A tryptophan lies in a strand of our target, among other aromatic side chains, and one helix of the starting binder both leans on its ring and hydrogen-bonds to it. The target is a gp53-like domain-containing protein from Megamonas, possibly just one domain of it, and the binder is a 94-residue minibinder.

Target sequence: MTSSGNSLGEVGSNERGYYWKLPNGMIFQWGQVNLNEMNLGSFAGGRSNPLIITLPTSFQSANYYIKTSIWNKNNSYGVDYDFQIEHLEKGKAYLYGQEFNDGTSFVREYVDFFAIGQ

Starting binder: EKYKLIIKIKNLKQLYKIINAILKRFAGIDDDDDEDIAAKLGGISDNILSIMYVLADEYFRNGGKPVEVEFDLDDDVANSPDIKELIAIVKKLQ

The predicted pose of the binder on its target:
């Protein structure tokens, strides 16, 4: 079908997530990262090792917005940390975790991301 | 008590109209906007941003077929000025 890629922009997906290149030049990108597969290390002393989100496609520049949301599929343990931006590249976002208490298992913990830019 | 917001998206054109209206109203982003997108989006609430994300995600995960997306909003969220404005925008575009 060609309707999604012609007059209303380009839509696609890959193993890293979804993207929608709007007709106005904006790009929406979103996806999910499994934290258990990341080498985030211990949060003791403040910061995790970098969380690197490789975007489904590249923005035109590093001047874009990205937000993450953490969730746990087991729904039984408190998740007491958050991710902040270290720096951005056209196709990658580098973030770090800041622990609110002692880190534990990341089993079935995920972060959703969405990014909006040009 | 919670407010139930239901947004129907019948096609990509309607999704685009809703998303574009939200970007214009809450971030001041238009078709001919400059490159200040990160700063403009950083000034709007997480609730508005999350709704845009969920709408796009649900629609595209459904293969571009019509969807109804349901949000259960706490009363304080539903009564906030930005969410009231978003609800009004969506009703006009349904």

That tryptophan is the target's Trp30, and it shares the sheet with Tyr18, Trp20, Phe28, Tyr65 and Phe114. The binder meets this surface with three helices and a loop. Every structure and outcome here is computed, and none is measured. Each round tests one or two swaps against the parent sequence, the best design up to that point.

Q: Would A56L be a predicted step backward for this binder?

A: No, a step forward. In the binder's third helix, Ala56 reaches only the target's Trp30, while leucine also reaches Trp20, Phe28 and Phe114. It probably fills a space among these rings, burying greasy surface that a methyl group cannot cover. Elsewhere, binder Ala38 picks up the target's Tyr65, and the binder's loop loses some contact. A56L enters the parent sequence.

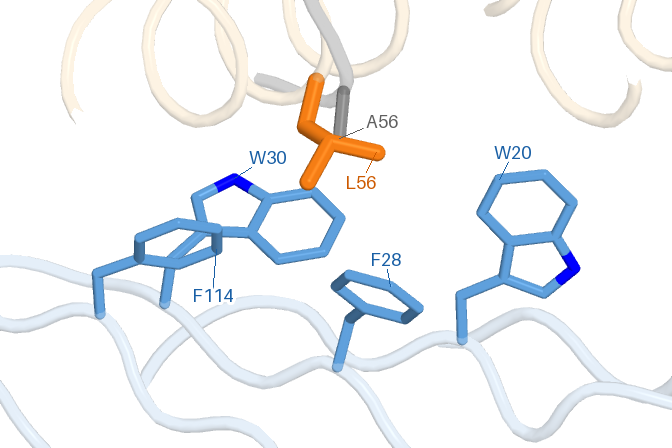
A56L with the target's Trp20, Phe28, Trp30 and Phe114, showing the old side chain in gray, the new one in orange and target residues in blue. Here and below, any dashes link polar atoms that lie close in one sampled model; the discussion ignores those that don't recur across predictions.

Q: Pick the right word for the I29F/F60W variant's predicted binding: stronger or weaker?

A: Weaker. In the binder's loop, Phe29 rests on the target's Met26, which isoleucine only grazed. In the third helix, Trp60 keeps the target's Val11, Tyr18 and Trp30 but loses Trp20. The larger ring may fit poorly, though either swap could be responsible. Both are dropped.

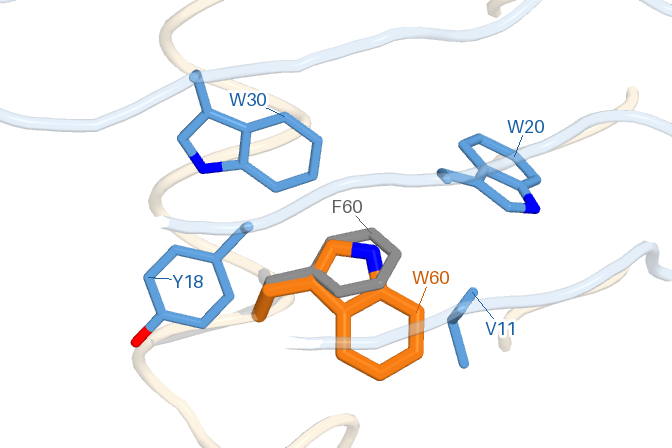
F60W with the target's Val11, Tyr18, Trp20 and Trp30.

Q: Which better describes L12I/Y53S in the prediction: a stronger binder than the parent sequence, or a weaker one?

A: A weaker one. Ile12, in the binder's first helix, touches the target's Leu8 and Trp20 as leucine did. In the third helix, Tyr53 spanned the target's Trp30, Asp112 and Phe114, and serine retains only Phe114. Losing the ring is the likelier cause, though it is not tested alone. A new hydrogen bond from binder Asn20 to target Asn24 does not rescue the pair, which is discarded.

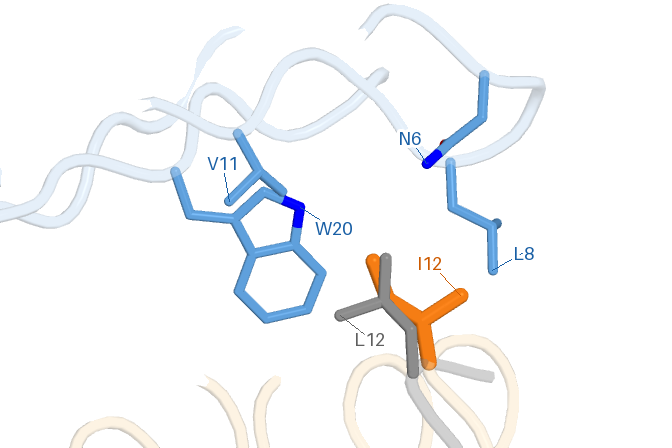
L12I with the target's Asn6, Leu8, Val11 and Trp20.

Q: Is L15Y/R61V expected to bind the target more tightly than the parent sequence does?

A: No, far less tightly. Tyr15, in the binder's first helix, still meets the target's Trp20. Val61, in the third, nearly loses the target's Tyr18, against which arginine lay, and binder Asp57 loses its hydrogen bond to target Trp30. A bulky tyrosine may disturb how the helices sit, but the two swaps cannot be separated here. Neither is kept.

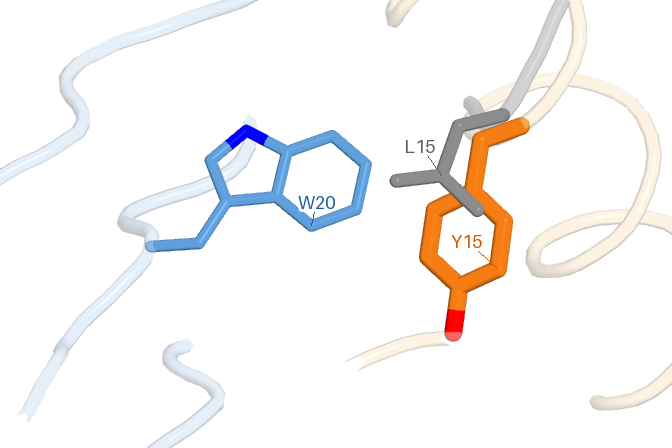
L15Y with the target's Trp20.

Q: Would G42S set the binder back in the model?

A: No, it is more like standing still. Glycine and serine at this spot in the binder's second helix both just brush the target's Tyr65, so the added hydroxyl seems to have little to do. Gly42 stays.

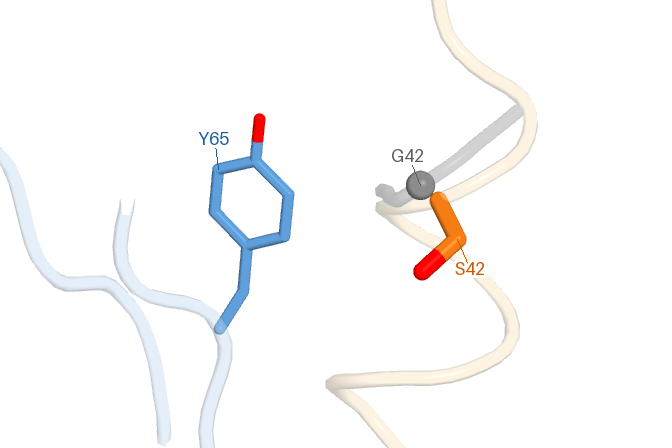
G42S with the target's Tyr65.

Q: Stronger or weaker: which word fits the computed binding of F60I?

A: Neither; about equal. The binder's Ile60 holds the target's Val11 and Trp30 and lets go of Tyr18 and Trp20, while binder Leu12 now reaches Val11. An aromatic ring appears optional here, and the lost Trp20 contact alone is unlikely to explain the result for I29F/F60W. We keep Phe60.

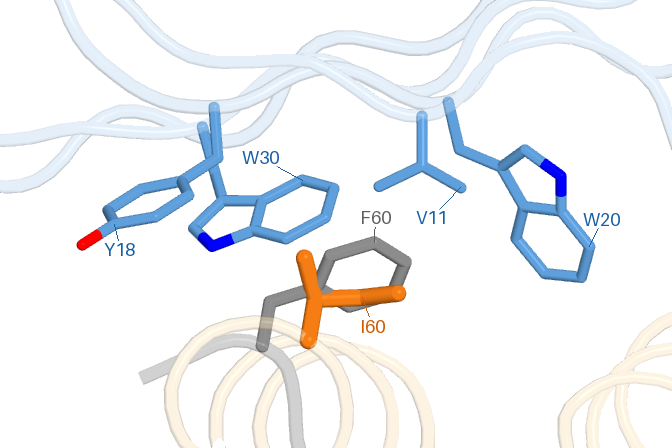
F60I with the target's Val11, Tyr18, Trp20 and Trp30.

Q: Is R61K modelled as a stronger binder than the parent sequence, or a weaker one?

A: Neither; it binds equivalently in the model. Lysine, like arginine, gives the binder a long, positively charged side chain to lay against the target's Tyr18. The parent sequence is unchanged.

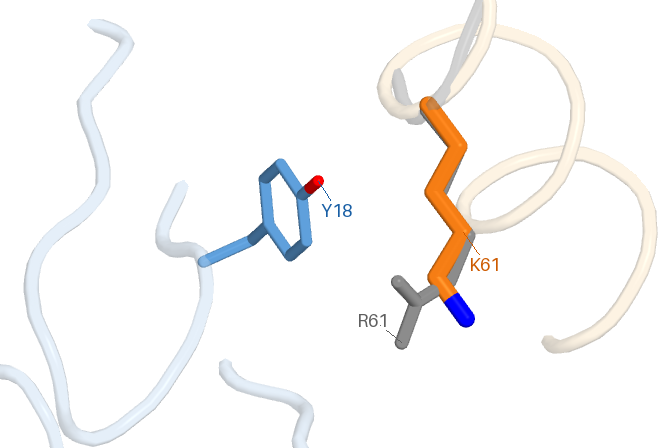
R61K with the target's Tyr18.

Q: Does the prediction have L15I/D34N binding more tightly than the parent sequence?

A: No, just as tightly. The binder's Ile15 preserves the contact with target Trp20, as suits a greasy side chain of leucine's size. In the binder's loop, Asn34 settles against the target's Gln118, which aspartate only skimmed. Neither swap is adopted.

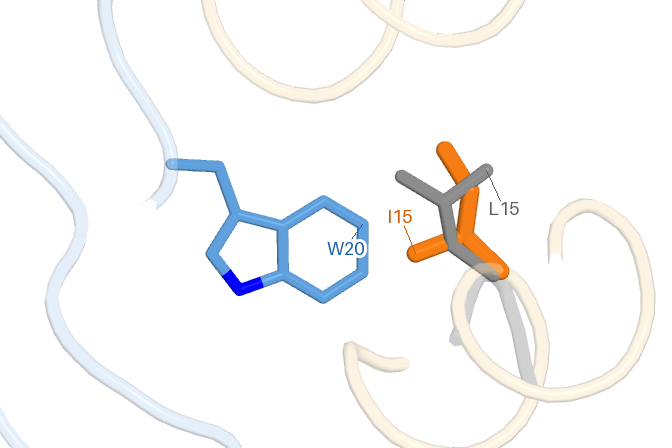
L15I with the target's Trp20.

Q: Would E1G/L41A be a step backward for predicted binding?

A: No, it is a step forward. The binder's first residue has no steady target contact in either form. In the second helix, Ala41 touches the target's Tyr65 and Ile116 just as leucine did. Meanwhile binder Ala38 gains the target's Asn63, and binder Ser50 gains a hydrogen bond to the target's Trp71. The smaller side chain may let the binder settle closer, though neither swap is tested alone. Both join the parent sequence.

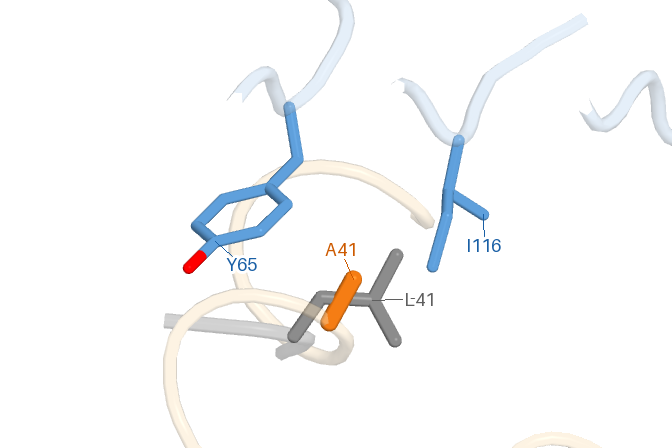
L41A with the target's Tyr65 and Ile116.

Q: Choose a word for the expected binding of I29V: stronger or weaker?

A: Neither; about equal. Valine is a carbon smaller, yet still gives the binder's loop a greasy contact with the target's Met26. The hydrogen bond from binder Ser50 to target Trp71 disappears at no evident cost. Ile29 remains.

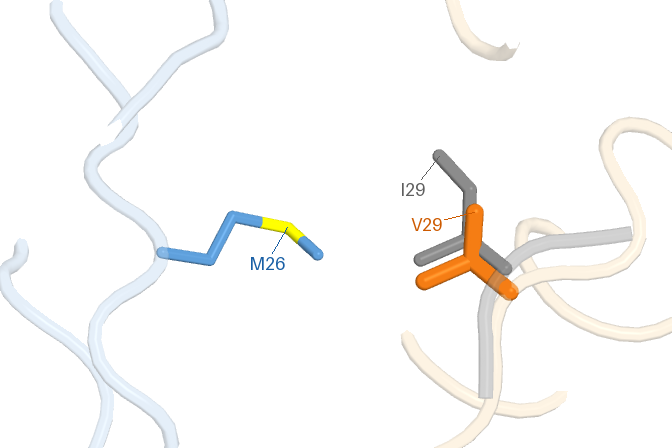
I29V with the target's Met26.

Q: On the current parent sequence, does G42S make a stronger predicted binder or a weaker one?

A: Neither; the two are equivalent. This time the binder's Ser42 makes fuller contact with the target's Tyr65, while binder Ser50 loses its hydrogen bond to target Trp71 and binder Phe71 leaves that same ring. These small shifts may cancel, and the swap is set aside.

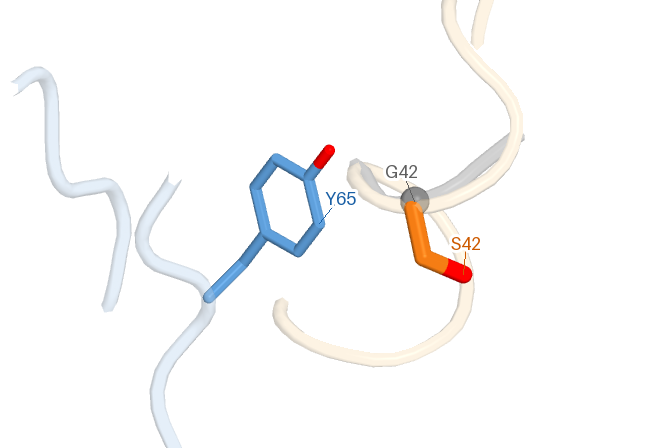
G42S with the target's Tyr65.

Q: Is D34R computed to grip the target more tightly than the parent sequence does?

A: No, just as tightly. The binder's Arg34 lies against the target's Asn24 and hydrogen-bonds to its backbone, while its own backbone bonds to the target's Gln118. Aspartate only grazed Gln118. Such bonds from a loop may do little more than replace bonds to water. Asp34 stays.

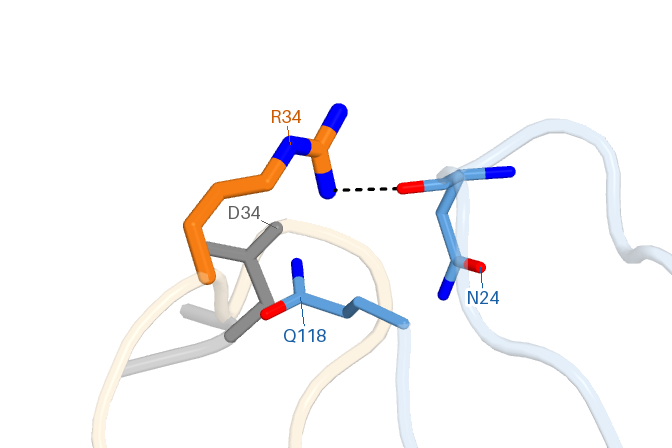
D34R with the target's Asn24 and Gln118.

Q: Would Y16F cost the binder ground in the prediction?

A: No, it holds its place. With or without the hydroxyl, this ring in the binder's first helix covers the target's Leu8, Trp20 and Leu22, which suggests that the ring does the work. We keep Tyr16.

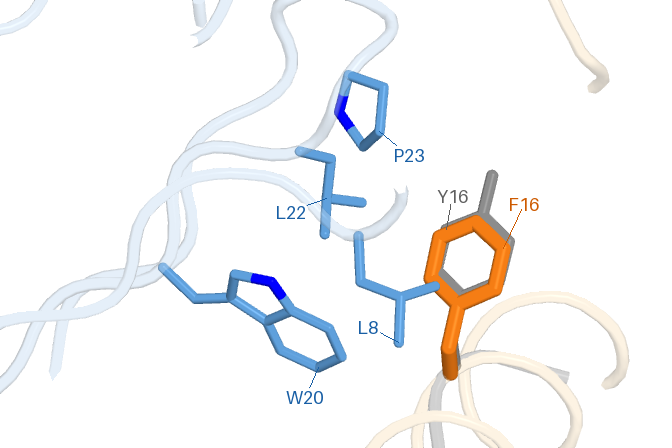
Y16F with the target's Leu8, Trp20, Leu22 and Pro23.

Q: Is the right word for N47Q's modelled binding stronger, or weaker?

A: Neither; about equal. Asn47, in the binder's third helix, hydrogen-bonds to the target's Trp71. The longer glutamine finds no steady partner, and binder Ser50 loses its bond to Trp71 too, so both bonds look dispensable. The swap is not carried forward.

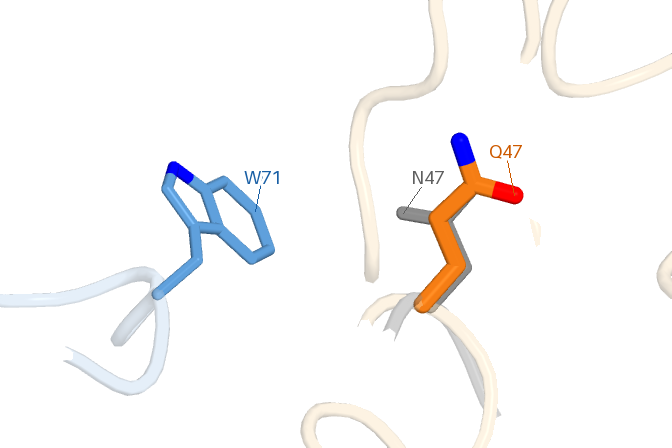
N47Q with the target's Trp71.

Q: Which should we expect from Y3V/E35G: a stronger binder than the parent sequence, or a weaker one?

A: Neither; predicted binding is equivalent. Position 3, in the binder's first strand, stays clear of the target. In the loop, Glu35 has no steady contact and glycine merely brushes the target's Gln118. The interface hardly changes, and the parent sequence stands.

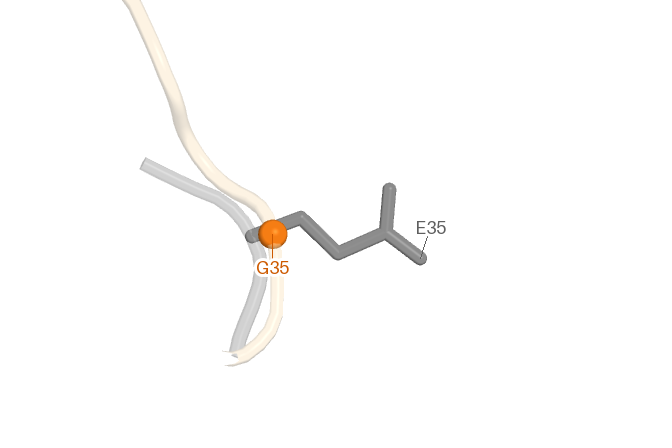
E35G, with no target residue close enough to be drawn.

Q: Does D46N bind more tightly than the parent sequence in the model?

A: No, just as tightly. Asp46, in the binder's third helix, forms a salt bridge with the target's Lys67, which neutral asparagine hardly reaches. Binder Ser50 and Val54 also give up interactions with the target's Trp71 and Asn72, respectively. Perhaps the salt bridge only repays the cost of drawing its charges out of water. Asp46 stays.

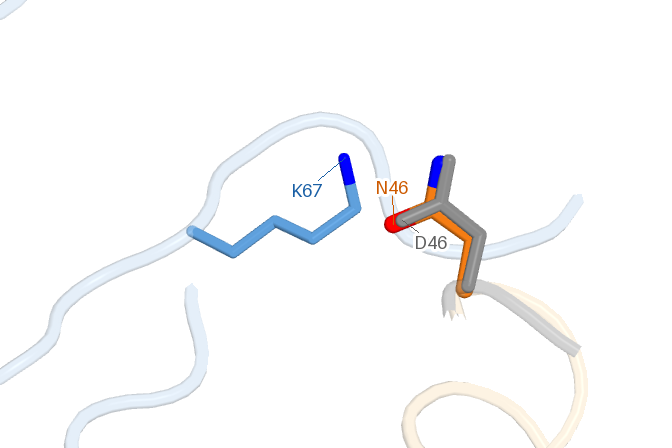
D46N with the target's Lys67.

Q: Would G42R/R61A be a predicted step backward?

A: No, more like standing still. The binder's Arg42 lies against the target's Tyr65, while Ala61 all but leaves the target's Tyr18. A gain could be masking a loss. Still, a short side chain at 61 is tolerated here, which points tentatively to tyrosine as the trouble in L15Y/R61V. Neither swap is kept.

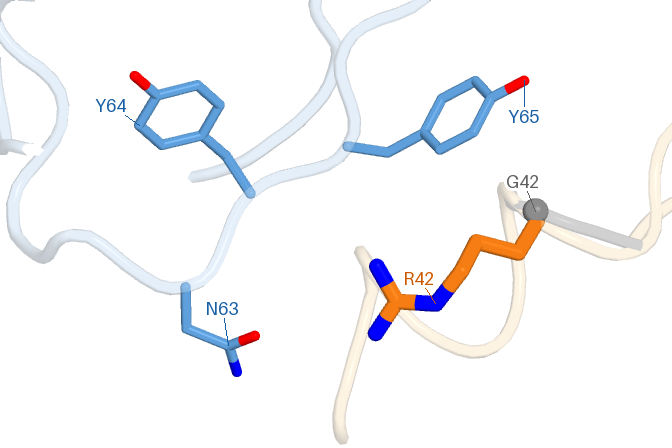
G42R with the target's Asn63, Tyr64 and Tyr65.

Q: Pick the word for L49F's computed binding: stronger or weaker?

A: Neither; about equal. In the binder's third helix, Phe49 keeps leucine's contacts with the target's Tyr65, Lys67 and Phe114, and adds Ile70 and Ile116. At the target's Trp71, binder Val77 gains contact and binder Ser50 loses its hydrogen bond. The contacts do not explain why the wider reach earns nothing. Leu49 remains.

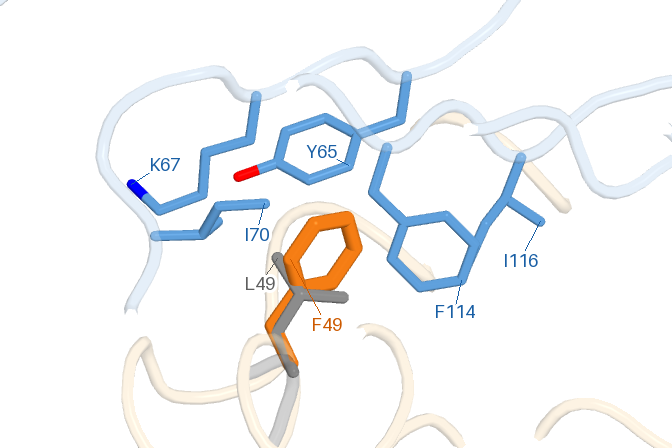
L49F with the target's Tyr65, Lys67, Ile70, Phe114 and Ile116.

Q: Is D31T better described as a stronger predicted binder than the parent sequence, or a weaker one?

A: Neither; it comes out equivalent. In the binder's loop, Thr31 makes a backbone hydrogen bond to the target's Asn24, which aspartate only skimmed. Binder Ser50 comes away from the target's Trp71, and binder Tyr53 from the target's Ile70. It looks like an even trade, and the swap is dropped.

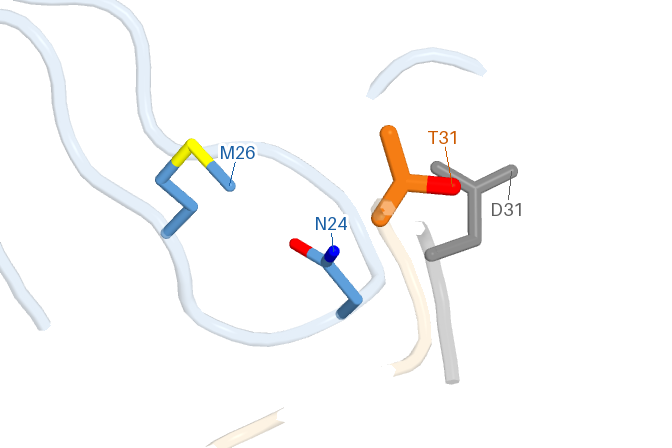
D31T with the target's Asn24 and Met26.

The best design overall carries E1G/L41A/A56L. Its modelled interface is a confident one, and it is predicted to bind far better than the starting binder.

Final binder: GKYKLIIKIKNLKQLYKIINAILKRFAGIDDDDDEDIAAKAGGISDNILSIMYVLLDEYFRNGGKPVEVEFDLDDDVANSPDIKELIAIVKKLQ

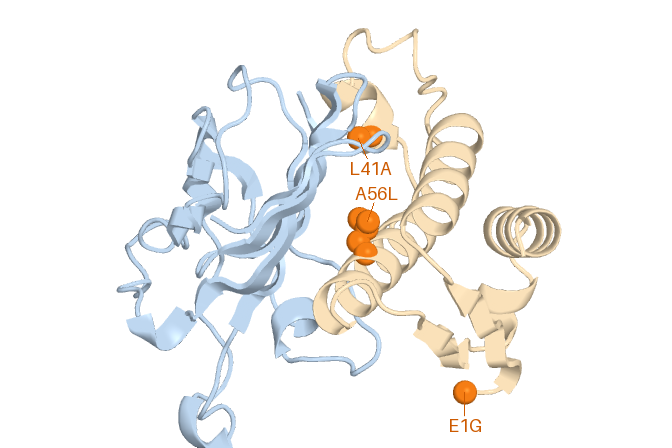
The whole final complex, with the target in pale blue, the binder in pale orange and the side chains that differ from the start as orange spheres.

So what does this target want? The predictions favor greasy side chains fitted to its aromatic sheet, most clearly binder Leu56 among the target's Trp20, Phe28, Trp30 and Phe114. Around that leucine, they favor keeping the binder's Tyr53, the Asp57 that hydrogen-bonds to target Trp30, and phenylalanine or isoleucine at 60. Over the target's Trp20, the binder is suited by leucine or isoleucine at 15 and an aromatic ring at 16. Facing the target's Tyr65 and Ile116, alanine appears sufficient at binder position 41, and either leucine or phenylalanine serves at 49.

The predictions argue against tyrosine at binder position 15, serine at 53 and tryptophan at 60, although each is seen only alongside another swap. They give little reason to chase polar contacts with the target's Asn24, Lys67, Trp71 or Gln118, which come and go with little change in predicted binding.